Biochemist: The target is a winged helix domain-containing protein from Alphaproteobacteria: MARLSRKFIVDYPSGQLELTLTGQPCRTLIALIEYPKGITSGDVSVWGWGYRLSAYVHQLRHEHGLDIAMLKEPHIVPGGKGWHGRYKLITTVKLLGVEGFENDCS

The starting binder is an antibody Fv, numbered sequentially along each chain: VH: QVQLQQSGAELVKPGASVKLSCKASGYTFTSYNINWVRQRPEQGLEWIGWIIPKNGNTQYNEKFKGKATLTTDTSSSTAYMQLSRLTSEDSAVYFCARNDNSIGLAYWGQGTLVTVSA VL: DIVMTQSPATLSVTPGDRVSLSCRASQSVSNYLHWYQQKSHESPRLLIKYASTLVSGIPSRFSGSGSGSDFTLSINSVEPEDVGVYYCQNVYAVPWTFGAGTKLELK

Co-folded model of the target and the binder:
Amino acid sequence: MARLSRKFIVDYPSGQLELTLTGQPCRTLIALIEYPKGITSGDVSVWGWGYRLSAYVHQLRHEHGLDIAMLKEPHIVPGGKGWHGRYKLITTVKLLGVEGFENDCS
Amino acid sequence: QVQLQQSGAELVKPGASVKLSCKASGYTFTSYNINWVRQRPEQGLEWIGWIIPKNGNTQYNEKFKGKATLTTDTSSSTAYMQLSRLTSEDSAVYFCARNDNSIGLAYWGQGTLVTVSA
Amino acid sequence: DIVMTQSPATLSVTPGDRVSLSCRASQSVSNYLHWYQQKSHESPRLLIKYASTLVSGIPSRFSGSGSGSDFTLSINSVEPEDVGVYYCQNVYAVPWTFGAGTKLELK
């Protein structure tokens, strides 16, 4: 299947801008839009993605200026307790032309 | 490669109008905004406004409302800025610029010098 | 309008120096702050976006830091080709506003 780009409308503080993404940053942004309460590295692992969520969140923040919060959540591990990050999209973003394509970013 | 080619220098009299052009190539013209920036001698850079070629919508710096009018011709991939009722204060270099895949102005034209002289 | 104040107005340097250029916003702009370089008789060039993100193709000696209202552009070892005027830009709110610039020149 041919690799396609996806377009988004981003509400920056100064105004709206159209953003075009491909690949894993695009998949990550779509997931952040679809799960407004946020996503974790565990979710990405269950979905069969490579464990690189923080790298793509970093790219979305620093290349494209998106505001994405990270919320610490506790979890229980053998030998104690730990935490993991939940990434939640704060910037309002709308995906354009979403119908009919499941792997448009790949 | 992205290029913005601006029209040549203008020497005009006070009270006149001038229409500057910015021809885009190397990308899909309707996918990005065109911004205009003024640089007067010793005064740095001033953002004039942007135009969205896809729909013609504009945003102006209030300082330039009534002075500048932004338009595009999508069939020729060209953005225009008309400056009206020129005075010596309008003598400057005028740049067009395009955002990258963000709000940064990554691509700039070479600038058009406008000289308003009595 | 958000006023961007740059200092110093002029900075005289020797190649190899580490330099820092200051930009202060009259109100918070979060990280919506860009830096540009303009060499003599040239168009501005985007160096840094969103306060700290180096644009592809810009030498790694350039870096940006800060958030909110206080920002710094750093050059860790100045080269002769770095001579020019450096502008910061508010992209948080319309109108987008530039500072007056810092002129970097050789001694």
């Amino acid at each position: 299947m041919a690799r396609l780009s996806r377009k988004f409308i981003v509400d920056y503080p100064s105004g709206q801008l159209e953003l075009t993404l491909t690949g894993q940053p695009c998949r990550t942004l779509i997931a952040l839009i679809e799960y407004p309460k946020g996503i974790t590295s565990g979710d990405v692992s269950v979905w069969g993605w490579g464990y690189r969520l923080s790298a793509y969140v970093h790219q979305l923040r620093h290349e494209h200026g998106l505001d994405i919060a990270m919320l610490k959540e506790p979890h229980i591990v053998p030998g104690g307790k730990g935490w993991h990050g939940r990434y939640k999209l704060i910037t309002t973003v709308k995906l354009l032309g979403v119908e009919g394509f499941e792997n448009d970013c790949s | 490669q992205v290029q913005l080619q601006q029209s040549g220098a203008e020497l005009v009299k006070p009270g006149a109008s001038v229409k500057l052009s910015c021809k885009a190539s190397g990308y899909t013209f309707t996918s990005y905004n065109i911004n205009w920036v003024r640089q007067r001698p010793e005064q740095g850079l001033e953002w004039i406004g942007w135009i969205i070629p896809k729909n013609g919508n504009t945003q102006y710096n209030e300082k330039f409302k009534g002075k500048a009018t932004l338009t595009t011709d999508t069939s020729s991939s060209t953005a225009y800025m008309q400056l009206s009722r020129l005075t010596s204060e309008d003598s400057a270099v005028y740049f067009c610029a395009r955002n990258d895949n963000s709000i940064g102005l990554a691509y700039w034209g070479q600038g058009t010098l406008v000289t308003v002289s009595a | 309008d958000i006023v961007m104040t740059q200092s110093p107005a002029t900075l005289s340097v020797t190649p190899g120096d580490r330099v820092s250029l200051s930009c202060r916003a009259s109100q918070s702009v979060s990280n919506y702050l860009h830096w540009y370089q303009q060499k003599s008789h040239e168009s501005p060039r985007l160096l840094i976006k969103y306060a700290s993100t180096l644009v592809s193709g810009i030498p790694s000696r350039f870096s940006g830091s800060g958030s909110g209202s206080d920002f710094t552009l750093s050059i860790n070892s100045v080269e002769p080709e770095d001579v020019g005027v450096y502008y910061c830009q508010n992209v948080y709110a319309v109108p987008w506003t530039f500072g007056a610039g810092t002129k970097l020149e050789l001694k």

Where do they meet?

Structural biologist: VH covers the target's strand from Leu17 to Thr20. VL holds the loop at Pro13 and Ser14 and a helix end, His62 to Gly65. These structures and all the binding effects are computed, not measured, and may be mistaken. Residues labelled VH or VL are the binder's; the others are the target's.

Biochemist: We begin with proline in place of VH Ile103, histidine in place of VL Tyr50 and lysine in place of VL Tyr92. The old residues lie against Tyr12 and Leu17, His64 and Gly65, and Pro13, respectively. Does this cost binding?

Structural biologist: Yes, predicted binding falls, and no reliable pose emerges. Losing both tyrosine rings may remove too much contact surface.

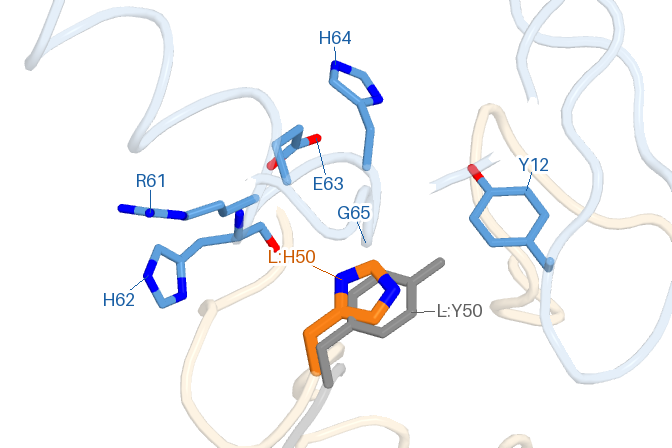
Histidine (orange) in place of VL Tyr50 (gray), with target Tyr12 and Arg61 to Gly65 (blue). The close-ups each come from a single predicted structure, whose polar contacts are dashed; the text counts only contacts that most of the models share.

Biochemist: Rate phenylalanine in place of VH Asn101, tyrosine in place of VH Ser102 and asparagine in place of VL Tyr50. VH Asn101 hydrogen-bonds to Thr20's backbone, while VH Ser102 only brushes the target.

Structural biologist: Harmful, the prediction says, with the pose uncertain. Phenylalanine cannot make that side-chain bond, and adjacent rings may crowd CDR-H3.

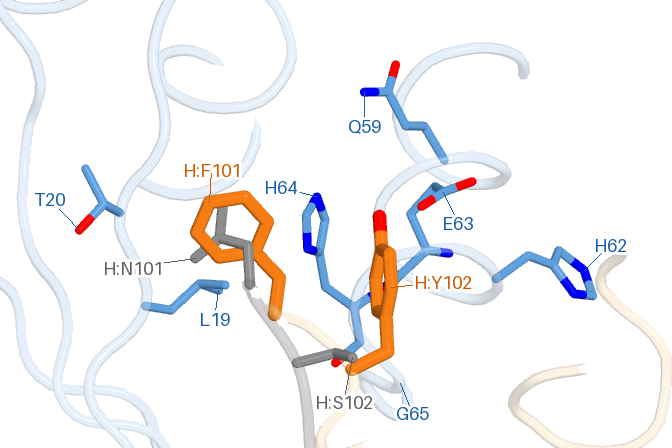
Phenylalanine at VH 101 and tyrosine at VH 102, overlaid on the earlier pose near Leu19, Thr20 and His64.

Biochemist: Next come aspartate in place of VH Asn101, methionine in place of VH Ser102, proline in place of VH Ile103 and arginine in place of VL Asn31, which has no steady contact. Is this stronger than the parent sequence?

Structural biologist: Yes, far stronger by prediction, and it becomes the parent sequence. Aspartate keeps Leu19 and the Thr20 bond, proline keeps Tyr12 and Leu17, and methionine grazes Leu17. Arginine reaches Arg61's backbone. That reach and a stiffer CDR-H3 may help, but the credit is shared.

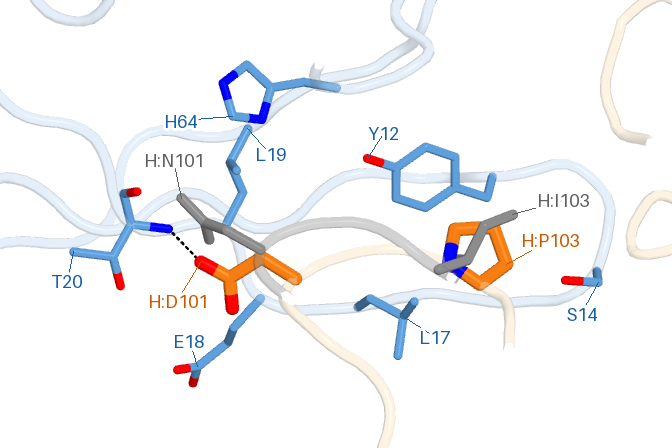
Aspartate at VH 101 and proline at VH 103, with Tyr12, Leu17, Leu19 and Thr20.

Biochemist: Take aspartate in place of VH Asn99, alanine in place of VL Tyr50 and valine in place of VL Ala93. The tyrosine covers Glu63 to Gly65; the others skim Leu17 and Ser14. Is there a cost?

Structural biologist: Yes, a large predicted loss. Aspartate meets Leu17, but alanine merely grazes His62, and hydrogen bonds to Thr20 and Ser14 disappear. Removing the ring probably leaves the helix end poorly supported.

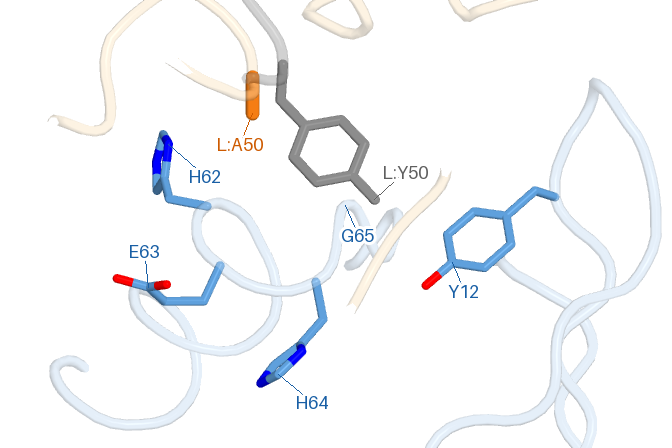
Alanine in place of VL Tyr50, with His62 to Gly65.

Biochemist: How do you rate lysine in place of VL Arg31, which bonds to Arg61, with arginine in place of VL Val94, which skims Ser14?

Structural biologist: Very harmful in the prediction, which settles on no pose. Lysine keeps the charge but may not reproduce arginine's hydrogen bonding, or the new arginine may crowd Ser14.

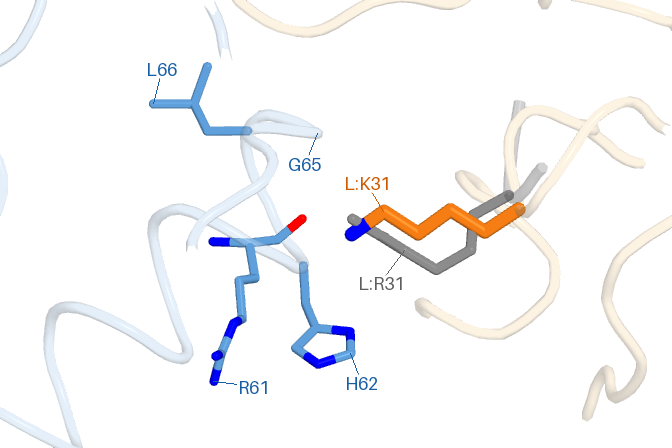
Lysine in place of VL Arg31, overlaid on the earlier pose near Arg61 and Leu66.

Biochemist: Consider aspartate in place of VH Asn33, arginine in place of VL Tyr32, phenylalanine in place of VL Tyr92 and isoleucine in place of VL Val94. Both tyrosines rest on Pro13, and VL Tyr32 bonds to Gly65's backbone; the others contact little. Stronger?

Structural biologist: No, predicted far weaker, without a dependable pose. Flexible arginine is probably a poor substitute for a flat ring against proline.

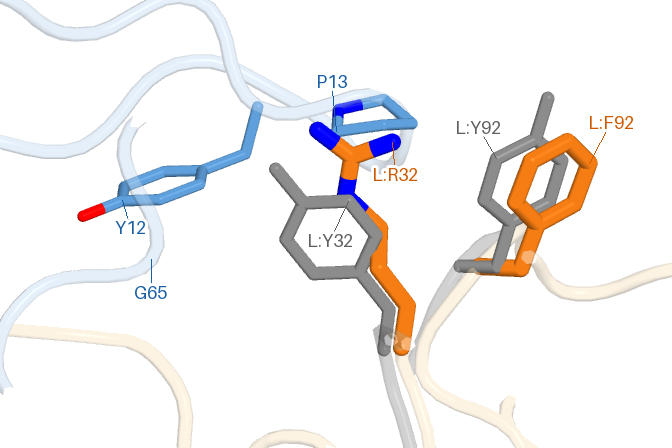
Arginine at VL 32 and phenylalanine at VL 92, overlaid on the earlier pose near Pro13 and Gly65.

Biochemist: Do we lose anything with glutamate in place of VL Lys49, the framework residue salt-bridged to Glu63, and valine in place of VL Ala93, near Ser14?

Structural biologist: Yes, predicted binding drops steeply and the pose is unresolved. Like charges would now face each other, though valine could also contribute.

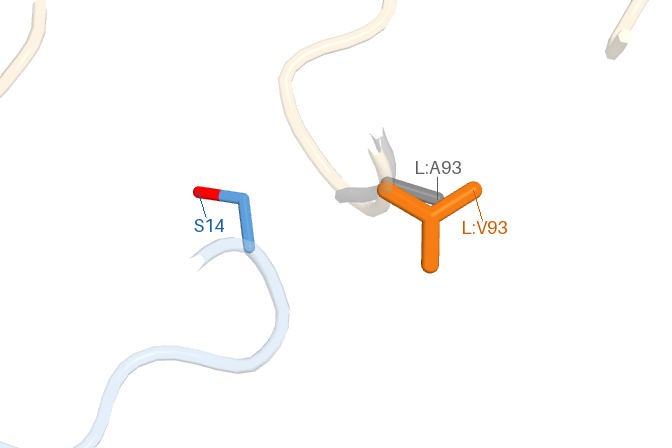
Valine in place of VL Ala93, overlaid on the earlier pose near Ser14.

Biochemist: Rate glutamine in place of VH Asn33, which grazes Leu17, with phenylalanine in place of VL Tyr50, which covers Glu63 to Gly65 and bonds to His64's backbone.

Structural biologist: Beneficial, as predicted, so both are carried forward. The longer glutamine settles against Leu17, and phenylalanine still covers His64 and Gly65, suggesting the hydroxyl is dispensable. VH Ser31 gains bonds to Lys7 and Glu18, and VH Asp101 to His64, while VL Val91 and VL Trp96 lose theirs to Ser14.

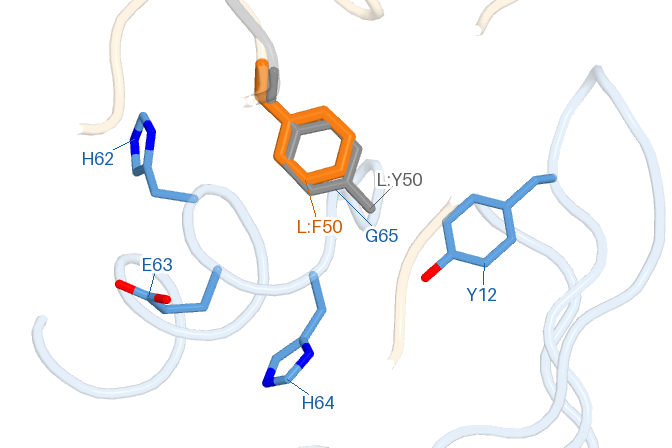
Phenylalanine in place of VL Tyr50, with Glu63, His64 and Gly65.

Biochemist: Does histidine in place of VH Pro103, against Tyr12 and Leu17, with tyrosine in place of VL Phe50, over His64, bind more strongly?

Structural biologist: No, far more weakly by prediction, with no trustworthy pose. Tyrosine has been accommodated before, so I suspect the larger, polar histidine suits that hydrophobic patch badly.

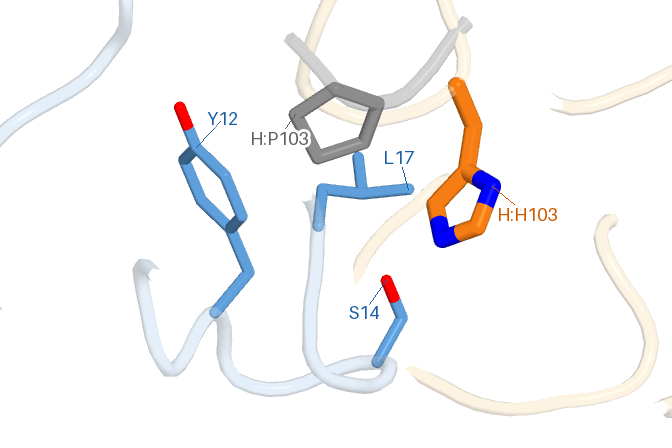
Histidine in place of VH Pro103, overlaid on the earlier pose near Tyr12 and Leu17.

Biochemist: Now asparagine in place of VH Asp101, arginine in place of VH Pro103, asparagine in place of VL Arg31 and tyrosine in place of VL Phe50. VL Arg31 currently bonds to the Arg61 and Leu66 backbones; the others keep their contacts. Any cost?

Structural biologist: Yes, a heavy predicted one, and the pose is doubtful. Most of these restore starting residues, while arginine would press a charge against Leu17, probably unfavorably.

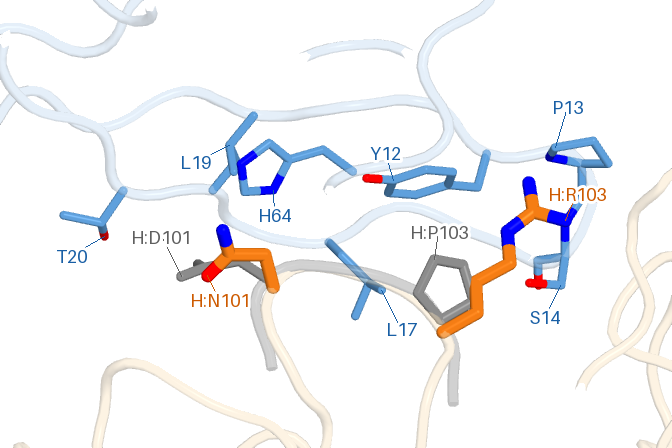
Asparagine at VH 101 and arginine at VH 103, overlaid on the earlier pose near Tyr12, Leu17 and Thr20.

Biochemist: Rate histidine in place of VH Gln33, on Leu17, aspartate in place of the non-contacting VH Asn57, and again asparagine in place of VL Arg31 and tyrosine in place of VL Phe50.

Structural biologist: Very harmful, by prediction. Histidine keeps Leu17 and tyrosine regains its His64 bond, but asparagine holds nothing, apparently being too short. VH Asp101 also loses its bonds to Thr20 and His64.

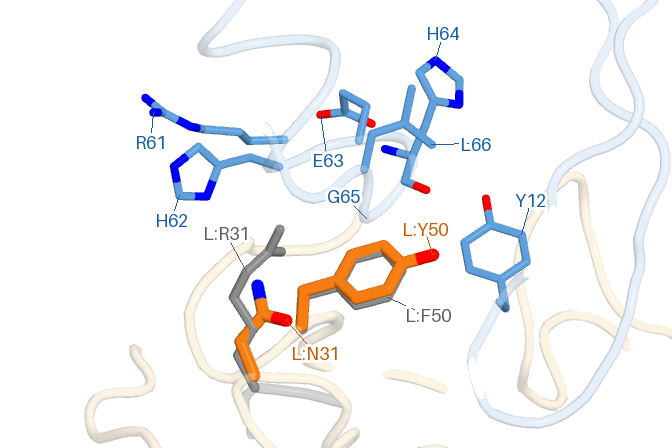
Tyrosine at VL 50 and asparagine at VL 31, with Arg61 to Leu66.

Biochemist: What about arginine in place of VL Tyr32, proline in place of VL Lys49 and threonine in place of VL Ala93? Their partners are Pro13 and Gly65, Glu63 and, faintly, Ser14. Stronger?

Structural biologist: No, predicted much weaker, with no clear pose. A ring and a salt bridge go together, and proline may distort the framework.

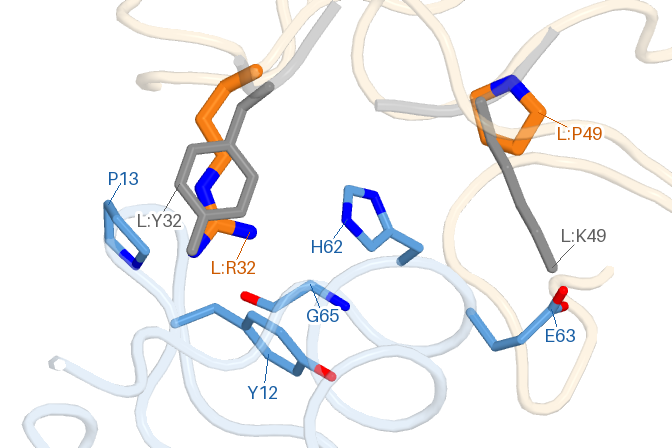
Arginine at VL 32 and proline at VL 49, overlaid on the earlier pose near Pro13, Glu63 and Gly65.

Biochemist: Then threonine in place of VH Ile52, aspartate in place of VH Asn55 and methionine in place of VH Leu105. Only the isoleucine touches the target, faintly, at Gln16. Does that cost binding?

Structural biologist: No, it gains predicted binding and becomes the parent sequence. None of the new residues makes steady contact. VL Tyr32 picks up Tyr12 and VH Ser31 loses Glu18, but the contacts don't really explain the gain.

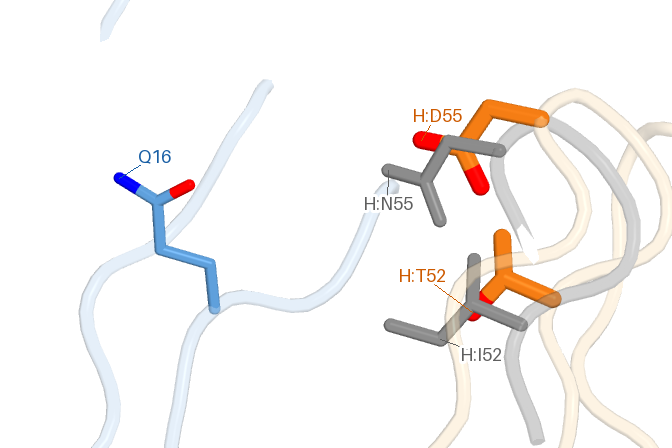
Threonine at VH 52 and aspartate at VH 55, with Gln16.

Biochemist: Rate threonine in place of both VH Tyr32 and VH Trp50, serine in place of VH Lys54 and histidine in place of VL Thr53. The rings brush Thr20 and Ser14, the lysine salt-bridges Glu18, and VL Thr53 bonds to His62's backbone.

Structural biologist: Predicted to be very harmful. The new VH residues make no steady contact, and histidine lies against His62 and Glu63 without that bond. Losing polar anchors on both chains may explain it.

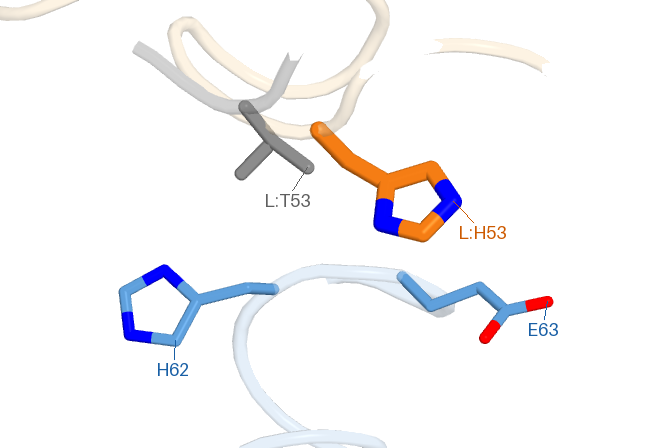
Histidine in place of VL Thr53, with His62 and Glu63.

Biochemist: Is tyrosine in place of both VL Arg31 and VL Phe50, which span Arg61 to Leu66, stronger than the parent sequence?

Structural biologist: No, weaker in the prediction. VL Tyr31 bonds to the Gly65 and Leu66 backbones but misses Arg61. VL Tyr50 adds Glu63, while CDR-H3 loses contacts with His64. Tyrosine seems only a partial stand-in for arginine.

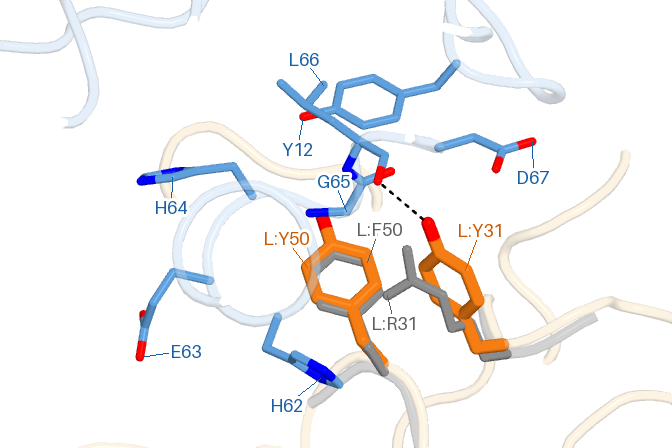
Tyrosines at VL 50 and VL 31, with Glu63 to Asp67.

Biochemist: Take leucine in place of VH Lys54, tyrosine in place of VL Phe50 and glycine in place of VL Tyr92, currently facing Glu18, His64 and Pro13. Is binding lost?

Structural biologist: Yes, predicted binding falls sharply, leaving no credible pose. Leucine cannot form the salt bridge, and glycine probably uncovers Pro13 and loosens CDR-L3.

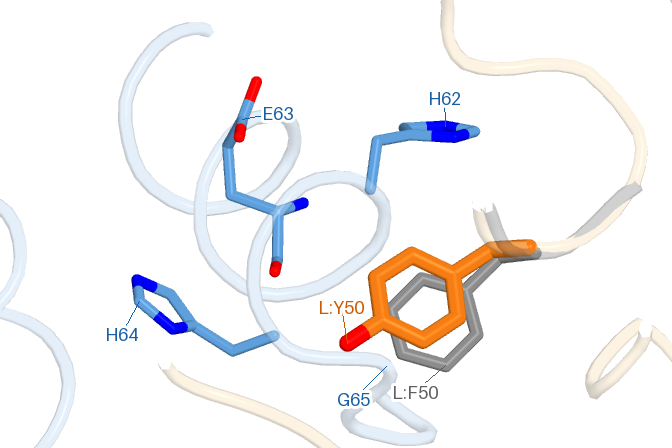
Tyrosine in place of VL Phe50, overlaid on the earlier pose near His62 to Gly65.

Biochemist: Rate asparagine in place of VH Asp101, threonine in place of VH Met102, phenylalanine in place of VH Pro103 and leucine in place of VL Trp96. The old residues hold Leu19 and Thr20, His64, Tyr12 and Ser14, respectively.

Structural biologist: Very harmful, the prediction indicates. Phenylalanine spreads over Tyr12, Ser14, Gly15 and Leu17, but asparagine loses the Thr20 and His64 bonds, gaining Tyr12, and threonine and leucine only skim the surface. The bulky ring may displace CDR-H3.

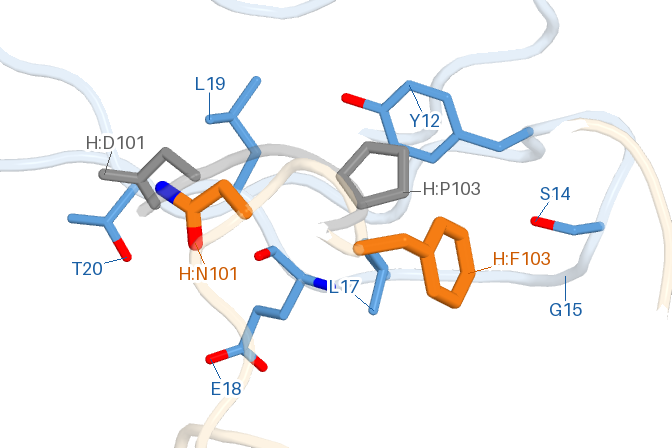
Asparagine at VH 101 and phenylalanine at VH 103, with Tyr12, Ser14, Leu17 and Leu19.

Biochemist: Consider alanine in place of VH Ser31, phenylalanine in place of VL Tyr32, and valine in place of both VL Phe50 and VL Thr53. The hydroxyls bond to Lys7, Gly65 and His62, and VL Phe50 covers His64. Stronger?

Structural biologist: No, predicted far weaker. Those bonds vanish, VL Val50 makes only glancing contact, and VH Asp101 leaves Leu19 and Thr20. Similar shapes probably cannot substitute for hydrogen bonding, though the lost ring may matter as much.

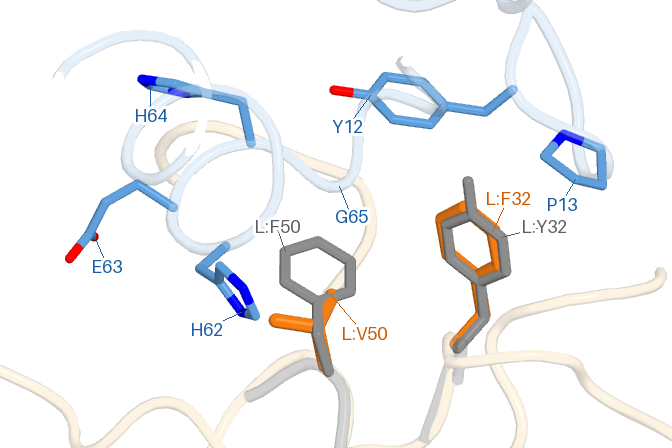
Phenylalanine at VL 32 and valine at VL 50, with Tyr12, Pro13, His64 and Gly65.

Biochemist: Which design comes out best?

Structural biologist: The one from the step introducing VH Thr52, Asp55 and Met105. It retains VH Gln33, Asp101, Met102 and Pro103, and VL Arg31 and Phe50. Its modelled interface is confident, and its predicted binding far exceeds the start's: VH: QVQLQQSGAELVKPGASVKLSCKASGYTFTSYQINWVRQRPEQGLEWIGWITPKDGNTQYNEKFKGKATLTTDTSSSTAYMQLSRLTSEDSAVYFCARNDDMPGMAYWGQGTLVTVSA VL: DIVMTQSPATLSVTPGDRVSLSCRASQSVSRYLHWYQQKSHESPRLLIKFASTLVSGIPSRFSGSGSGSDFTLSINSVEPEDVGVYYCQNVYAVPWTFGAGTKLELK

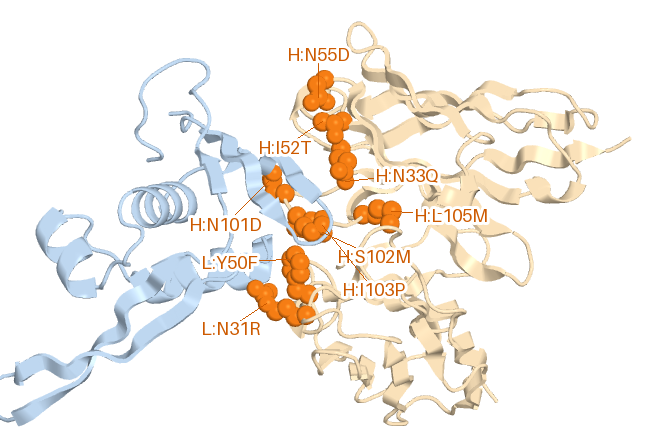
The final complex, target pale blue and binder pale orange, with changed side chains as orange spheres.

Biochemist: So what does this target want?

Structural biologist: Every step combines replacements, so individual preferences are inferences. The predictions favor lysines at VH 54 and VL 49, opposite Glu18 and Glu63. They favor aromatic rings at VL 32 and VL 92 around Pro13, VL 96 beside Ser14, and VL 50 over His64 and Gly65. The target's exposed backbone suits hydrogen-bonding side chains: VL Arg31, VL Tyr32 and VL Thr53 at the helix end, and VH Asp101 at Thr20. Compact, nonpolar VH Pro103 suits Tyr12, with VH Met102 against His64 and VH Gln33 against Leu17. The predictions argue against bulky or charged residues at VH 103, shrinking VL 50, stripping the bonding hydroxyls at VL 32 and VL 53, and breaking either salt bridge.